Target, an ImmA/IrrE family metallo-endopeptidase from Corynebacterium: MLTIDNLEDLAISLGVTLCTHVGGKKGLWNTPRRAISIRRGLHPVAHLCTLAHEVGHAALGHDSAAVGWWRAKQELAANRWAARQLITIEEYAAAERVHPSLSGVAHELGVTVFMVEAWQEMYQSGTYARFLMDA

Starting binder, a nanobody (VHH): QVQLQESGGGLVQAGGSLRLSCAASGNTSSIDILGWYRQAPGKEREFVAAIFRGGRAFYADSVKGRFTISRDNAKNTVYLQMNSLKPEDTAVYYCASDKLRYWGQGTQVTVSS

Computed backbone of the complex, before any changes:
């Protein structure tokens, strides 16, 4: 199970500066400054998922100035990256077996509902299967 | 070890239907995921549908609304109901289990126009 501390360690290893802010978006990635900022006061689960998403931007070399379809493509990739870090297929399968609702699965996995949905989308796209077959 | 055996493939006209079956045997108590993959000539093997032990099903966009996956956990069998078949659905269909470790030998589905 990945923790906030593990993700912060990864961010530091990528040369990323970590800070916080008040109000606005939950998380921010600034490419020129190589900085991630997380909004103060987030529930620990929201903090974890938000941090994983922003580290995804850093790990994938995304450009924070991107707009339009390019930004949307980067957001999808960061969501998939975060989902892959936070949720293993074994963990998902175990939670899905005992929880009929999406919120129950998210609670069991210690992630947001949005993150479970991102994982499901990634699995359904065939990206995960292709990754396993190429390994 | 797990063994997977597909059946139900064949030749069908466009717009027709087929139902594929995949029976799992061996150490089946550990199987959480059963799914269908397909490979057309000259193409890479691609995801079609999968169903988890808890009943949640996933579908590739190209088959949503036309294909339905279901499973009978007591029989360790998964079914793929394929409706409104198109020539582009022509492929060898493979059953696969958890993390794609076990594969069946495949069943040919041919959709003629």
């Amino acid at each position: 199970m990945l923790t906030i501390d593990n993700l912060e360690d990864l961010a530091i290893s990528l040369g990323v500066t970590l800070c916080t802010h008040v109000g606005g978006k939950k998380g921010l990635w600034n490419t020129p400054r190589r900085a991630i900022s997380i909004r103060r006061g987030l529930h620990p689960v929201a903090h974890l998922c938000t941090l994983a998403h922003e580290v995804g931007h850093a790990a994938l070399g995304h450009d924070s100035a991107a707009v339009g379809w390019w930004r949307a493509k980067q957001e999808l990739a960061a969501n998939r990256w975060a989902a892959r870090q936070l949720i293993t297929i074994e963990e998902y399968a175990a939670a899905e077996r005992v929880h009929p609702s999406l919120s129950g699965v998210a609670h069991e996995l210690g992630v947001t509902v949005f993150m479970v949905e991102a994982w499901q989308e990634m699995y359904q796209s065939g990206t995960y299967a292709r990754f396993l077959m190429d390994a | 070890q797990v063994q997977l055996q597909e059946s139900g493939g064949g030749l069908v006209q466009a717009g027709g239907s087929l139902r594929l079956s995949c029976a799992a045997s061996g150490n089946t108590s550990s199987i959480d995921i059963l799914g269908w993959y397909r490979q057309a000539p000259g193409k890479e093997r691609e995801f079609v549908a999968a169903i988890f032990r808890g009943g949640r099903a996933f579908y590739a966009d190209s088959v949503k609304g036309r294909f339905t996956i279901s499973r009978d956990n007591a029989k360790n069998t998964v079914y793929l109901q394929m409706n409104s078949l198109k020539p582009e659905d022509t492929a060898v269909y493979y059953c696969a289990s958890d993390k794609l470790r076990y594969w069946g030998q495949g069943t040919q589905v041919t959709v003629s126009s």

The site was a largely helical surface running from target I89 to M133. Binder CDR2 lay against target Y92, E96 and Y123, while salt bridges joined binder D32 to target R97 and binder K99 to target E90. Numbering is sequential along each chain, not by an antibody scheme, and all swaps refer to the binder. The structures were modeled, so every binding effect is a prediction, not a measurement.

## Mutant 1: G55T+K99N

Given G55T+K99N, predicted binding dropped. No reliable pose emerged. Binder G55 had made a backbone hydrogen bond to target E96, and binder K99 had paired with target E90. Threonine restricts the backbone and asparagine lacks the charge, so either swap could have been responsible. The start remained the working design.

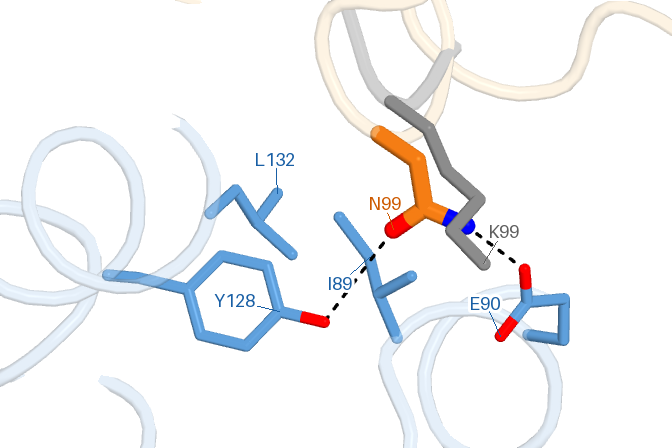
K99N near target I89 and E90, with the old side chain gray, the new one orange and target residues blue. The close-ups each come from a single predicted structure, whose polar contacts are dashed; some don't hold up in repeat predictions, and the text doesn't count them.

## Mutant 2: R56F+D98Q

Modeled together, R56F+D98Q appeared to enhance binding. Binder F56 kept the arginine's backbone hydrogen bond and packing with target E96, and its ring also reached target Y92, Q120 and Q124. Binder Q98 grazed target M133, whereas the aspartate had made no stable contact.

The pose also moved: binder I33 and Y37 settled on target M133, and binder F47 left target Y123 and Q124 for A129. Broader packing may have helped, though neither swap was isolated. Both entered the working design.

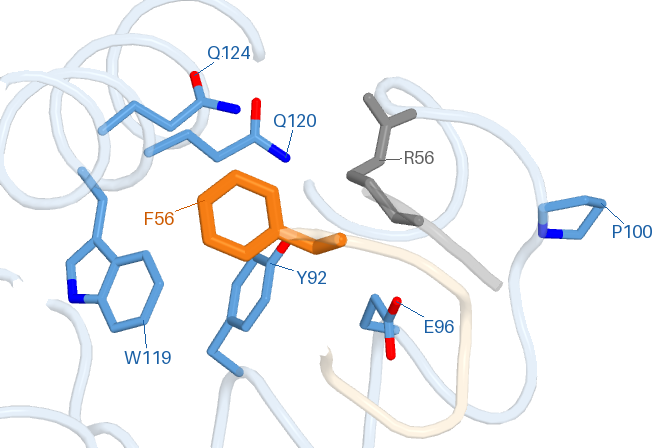
R56F among target Y92, E96, Q120 and Q124.

## Mutant 3: G54T+F58H

If G54T+F58H were made, binding would probably be severely compromised. The complex could not be modeled with confidence. Binder G54 had hydrogen-bonded to target E96 through its backbone, and binder F58 had rested on target Q124, A129 and L132. A branched residue may have strained the loop, or the more polar histidine may have suited that partly hydrophobic patch poorly. Neither swap was kept.

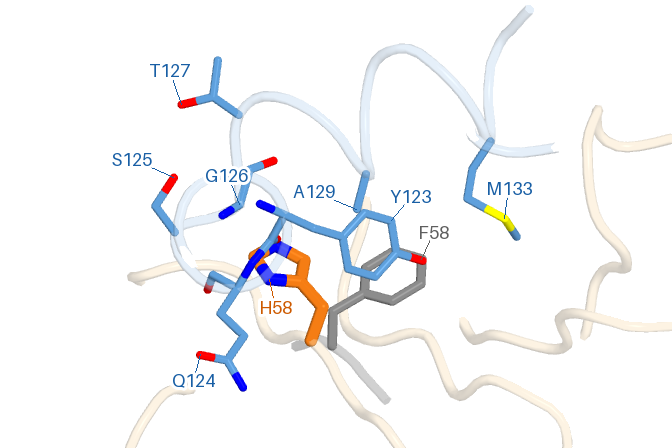
F58H near target Y123, Q124 and A129.

## Mutant 4: R53D+G54S

In the calculations, R53D+G54S appeared to compromise binding greatly. Binder R53 had lain against the like-charged target R97, so aspartate might have seemed complementary, but no dependable pose was found. Aspartate would also bring negative charge near target E96, and serine might disturb the backbone bond from binder position 54 to that glutamate. The pair was discarded.

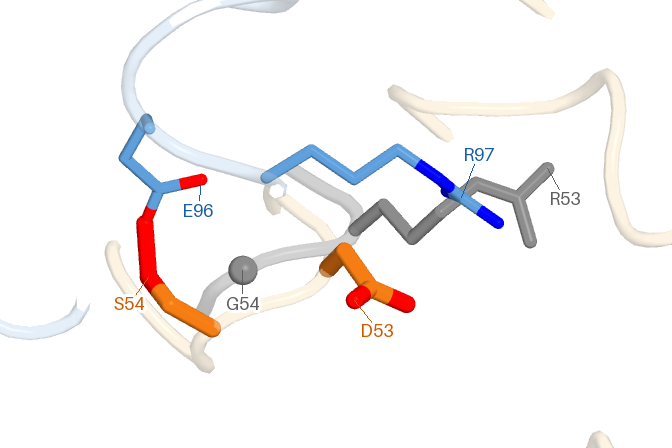
R53D+G54S beside target E96 and R97.

## Mutant 5: A50W+R53Y

Computationally, the binder carrying A50W+R53Y bound less favorably than the working design. Binder Y53 still lay on target R97, without the charge repulsion. Binder W50 contacted target L132, where alanine had met M133. Binder F58 gained target Y123, but binder I33, F52 and F56 lost packing on target M133, L132 and E96, respectively. The bulky indole may have displaced its neighbors. The working design was unchanged.

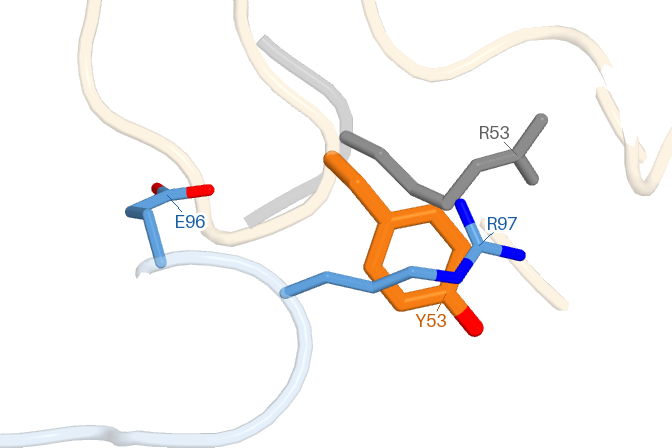
R53Y beside target E96 and R97.

## Mutant 6: F56T

Predicted binding rose with F56T. Binder T56 gave up the ring's packing on target Y92, Q120 and Q124, but retained the backbone bond and packing with E96 and added a side-chain hydrogen bond to it. A hydroxyl is a natural partner for a carboxylate and probably contributed.

Nearby, binder F52 gained target E96, and binder F58 traded target A129 for Q120 and Y123. The like-charge approach of binder R53 to target R97 eased, although binder A57 lost its backbone bond to target Q124. T56 was carried forward.

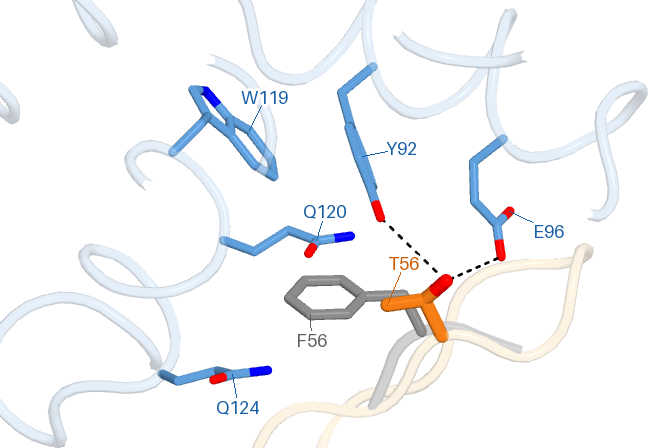
F56T among target Y92, E96 and Q120.

## Mutant 7: G54L+S97T

The modeled pair G54L+S97T appeared to impair binding. Binder L54 kept the backbone bond to target E96 and added packing on target E96, R97 and P100, while binder R53 gained a backbone bond to E96. Binder T97, like the serine, only brushed target M133. These contacts did not explain the decline, though losing glycine's conformational freedom might. Both swaps were dropped.

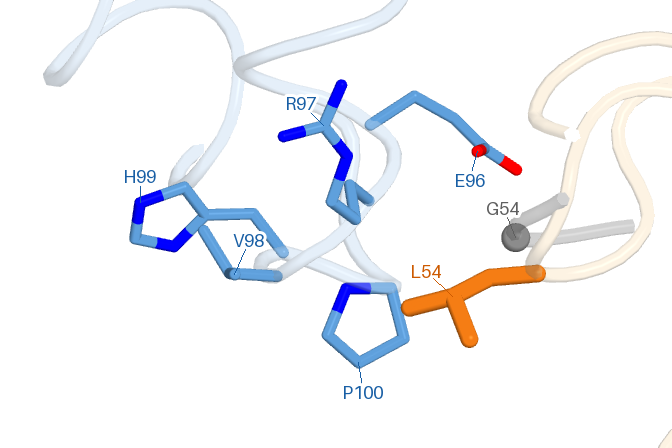
G54L near target E96, R97 and P100.

## Mutant 8: D32V+A50T

With D32V+A50T, binding would probably be much weaker. The model gave no trustworthy pose. Binder D32 had contacted target A93 and formed a salt bridge with R97, which valine cannot do. Threonine also added polar bulk at binder position 50, close to target M133. The two effects could not be separated, and neither swap was retained.

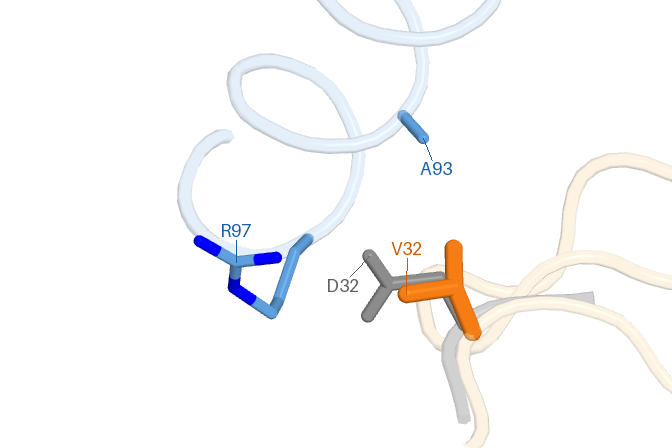
D32V near target A93 and R97, with the mutant superimposed on the earlier design's pose.

## Mutant 9: Q98I+L100W

As computed, Q98I+L100W appeared to compromise binding sharply. The binder could not be placed reliably. Binder L100 had rested on target M133, which binder Q98 only skimmed, so a branched isoleucine and a large indole may have crowded the methionine. The working design stood.

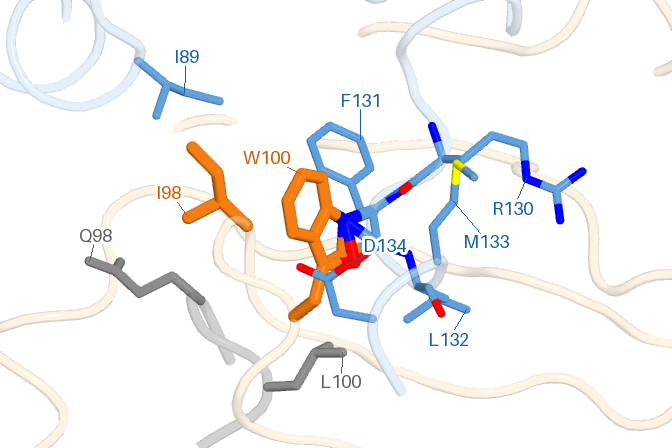
Q98I+L100W near target L132, M133 and D134.

## Mutant 10: G55P

In the model, the G55P binder bound less well than the working design. Proline has no backbone NH to donate, which probably explained why the hydrogen bond to target E96 vanished, leaving only faint contact with target E96 and P100. Binder T56 moved its packing from target E96 to Y92, and binder A57 regained its bond to target Q124. Glycine was retained.

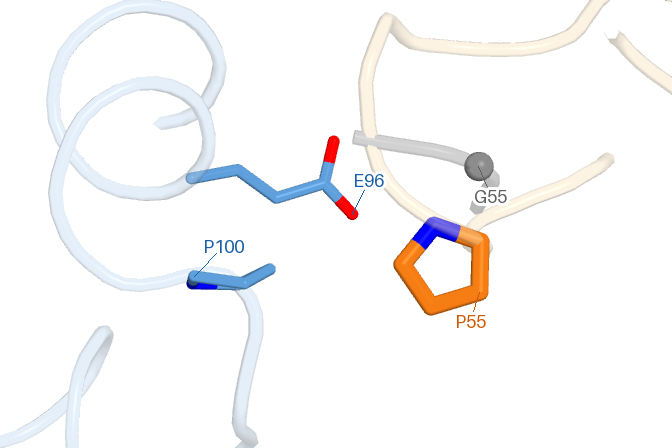
G55P beside target E96 and P100.

## Mutant 11: A96W

Given A96W, predicted binding fell steeply. No credible pose was obtained. Binder A96 had made only marginal contact with target M133, and this lone swap suggested that the position had no room for an indole, either against the target or within the nanobody. Alanine stayed.

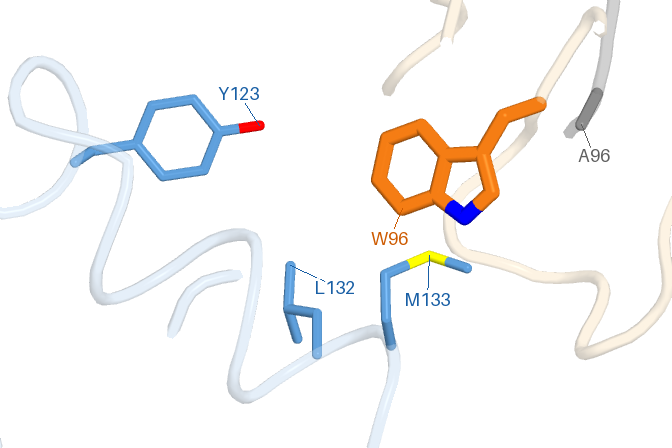
Binder A96W near target Y123, L132 and M133.

## Mutant 12: I33L+G35R

When modeled, I33L+G35R appeared to impair binding severely. The pose was again uncertain. Binder I33 had lightly touched target I89, L132 and M133, and binder G35 had just reached M133. A long, charged arginine at this hydrophobic patch seemed the likelier cause, but leucine was not tested alone. Neither was adopted.

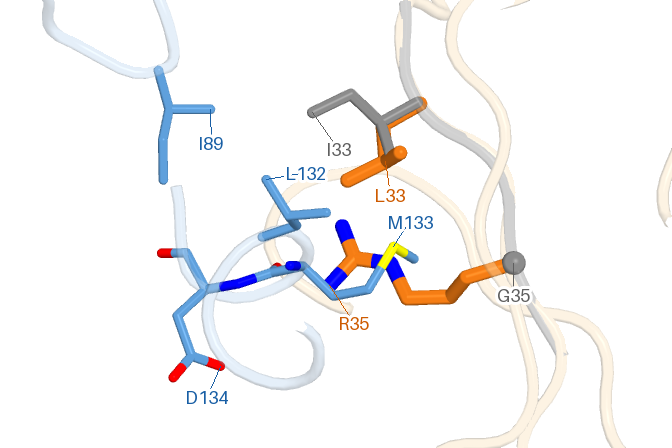
I33L+G35R near target I89, L132 and M133, with the mutant superimposed on the earlier design's pose.

## Mutant 13: R53Y+L100G

If R53Y+L100G were made, binding would probably improve. Binder Y53 lay on target R97 as the arginine had, offering an aromatic ring that suits a cationic neighbor. Binder G100 kept only slight contact with target M133. New backbone hydrogen bonds linked binder I31 to target R97 and binder A57 to target Q124.

R53Y had also featured in mutant 5, with a different partner and background, so the gain could not be assigned to either swap. Both joined the working design.

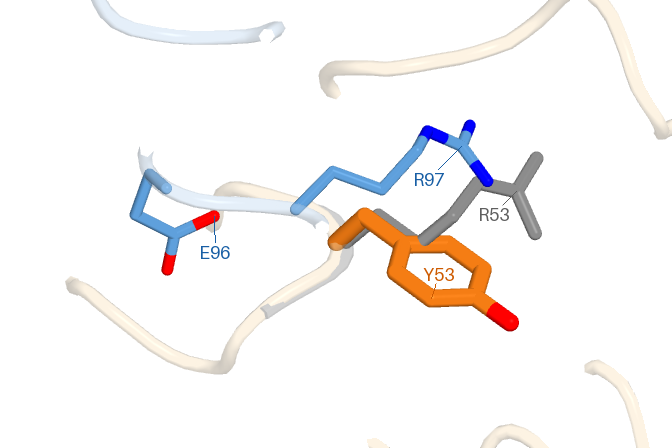
R53Y next to target E96 and R97.

## Mutant 14: S29R+F58V

By prediction, S29R+F58V appeared to weaken binding. Binder R29, like the serine, scarcely reached target R97. Binder V58 still met target Y123, Q124 and L132, but exchanged Q120 for A129. Binder T56 lost its packing on target E96, while binder K99 formed a salt bridge with target E90. The pair was not kept.

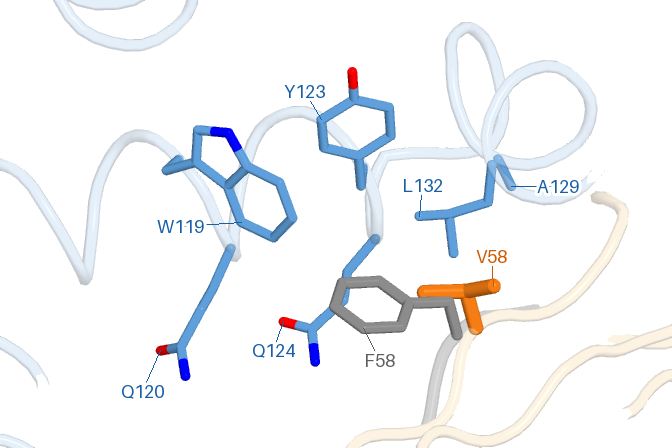
F58V near target Q120, Y123, Q124 and L132.

## Mutant 15: F58V

Computationally, the binder carrying F58V alone bound less favorably than the working design. Valine again traded target Q120 for A129, and binder T56 again lost packing on target E96, this time gaining Y92. Binder F52 shifted from target I89 to W119, and a bond from binder K64 to target S125 replaced that from binder D61 to target G126. F58V was thus unfavorable without S29R, perhaps because valine could not fill the ring's space. F58 was retained.

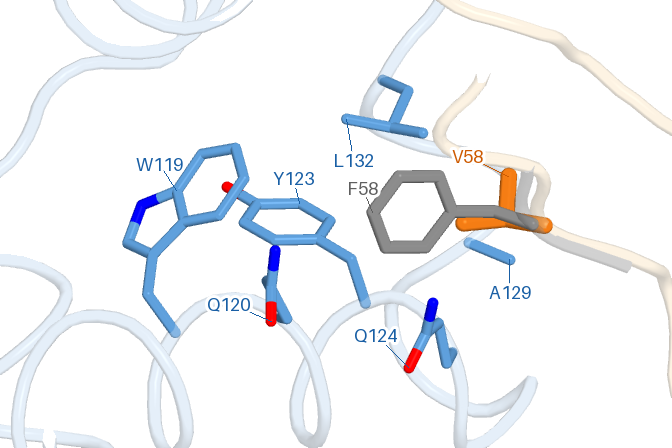
F58V among target Q120, Y123, A129 and L132.

## Final design and target preferences

The best design was mutant 13, which differed from the start by R53Y+R56T+D98Q+L100G and had a confidently modeled interface and far better predicted binding.

Final sequence: QVQLQESGGGLVQAGGSLRLSCAASGNTSSIDILGWYRQAPGKEREFVAAIFYGGTAFYADSVKGRFTISRDNAKNTVYLQMNSLKPEDTAVYYCASQKGRYWGQGTQVTVSS

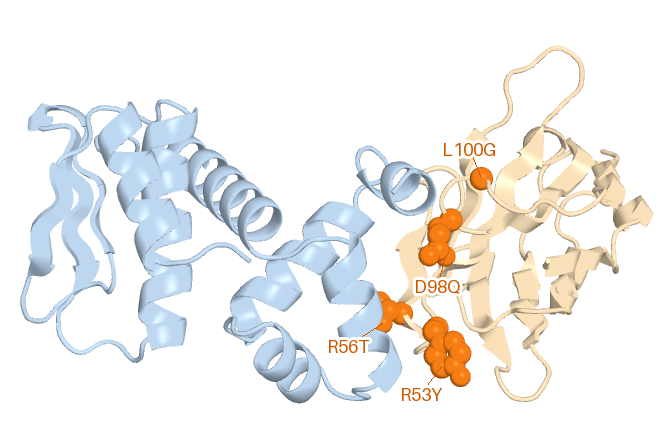
The final complex, with the target pale blue, the binder pale orange and side chains that differ from the start as orange spheres.

The predictions favored a binder that surrounded target E96 with hydrogen bonds, from the backbone of binder G54, G55 and T56 and from the T56 hydroxyl. Aromatic rings flanked this loop: binder F52 lay on target I89, Y92, A93, E96 and L132, and binder F58 on target Q120, Y123, Q124 and L132. Target R97 was met by an acid at binder position 32 and a tyrosine at 53, although neither preference was tested alone. Target M133 sat among binder I33, Y37, F47 and A50, with a backbone bond to binder K99.

The predictions argued against proline at binder position 55, valine at 58 and tryptophan at 96. Less directly, from paired swaps, they disfavored replacing either glycine at 54 and 55, removing the acid at 32, or adding bulk near target M133 at binder positions 35, 50 and 100.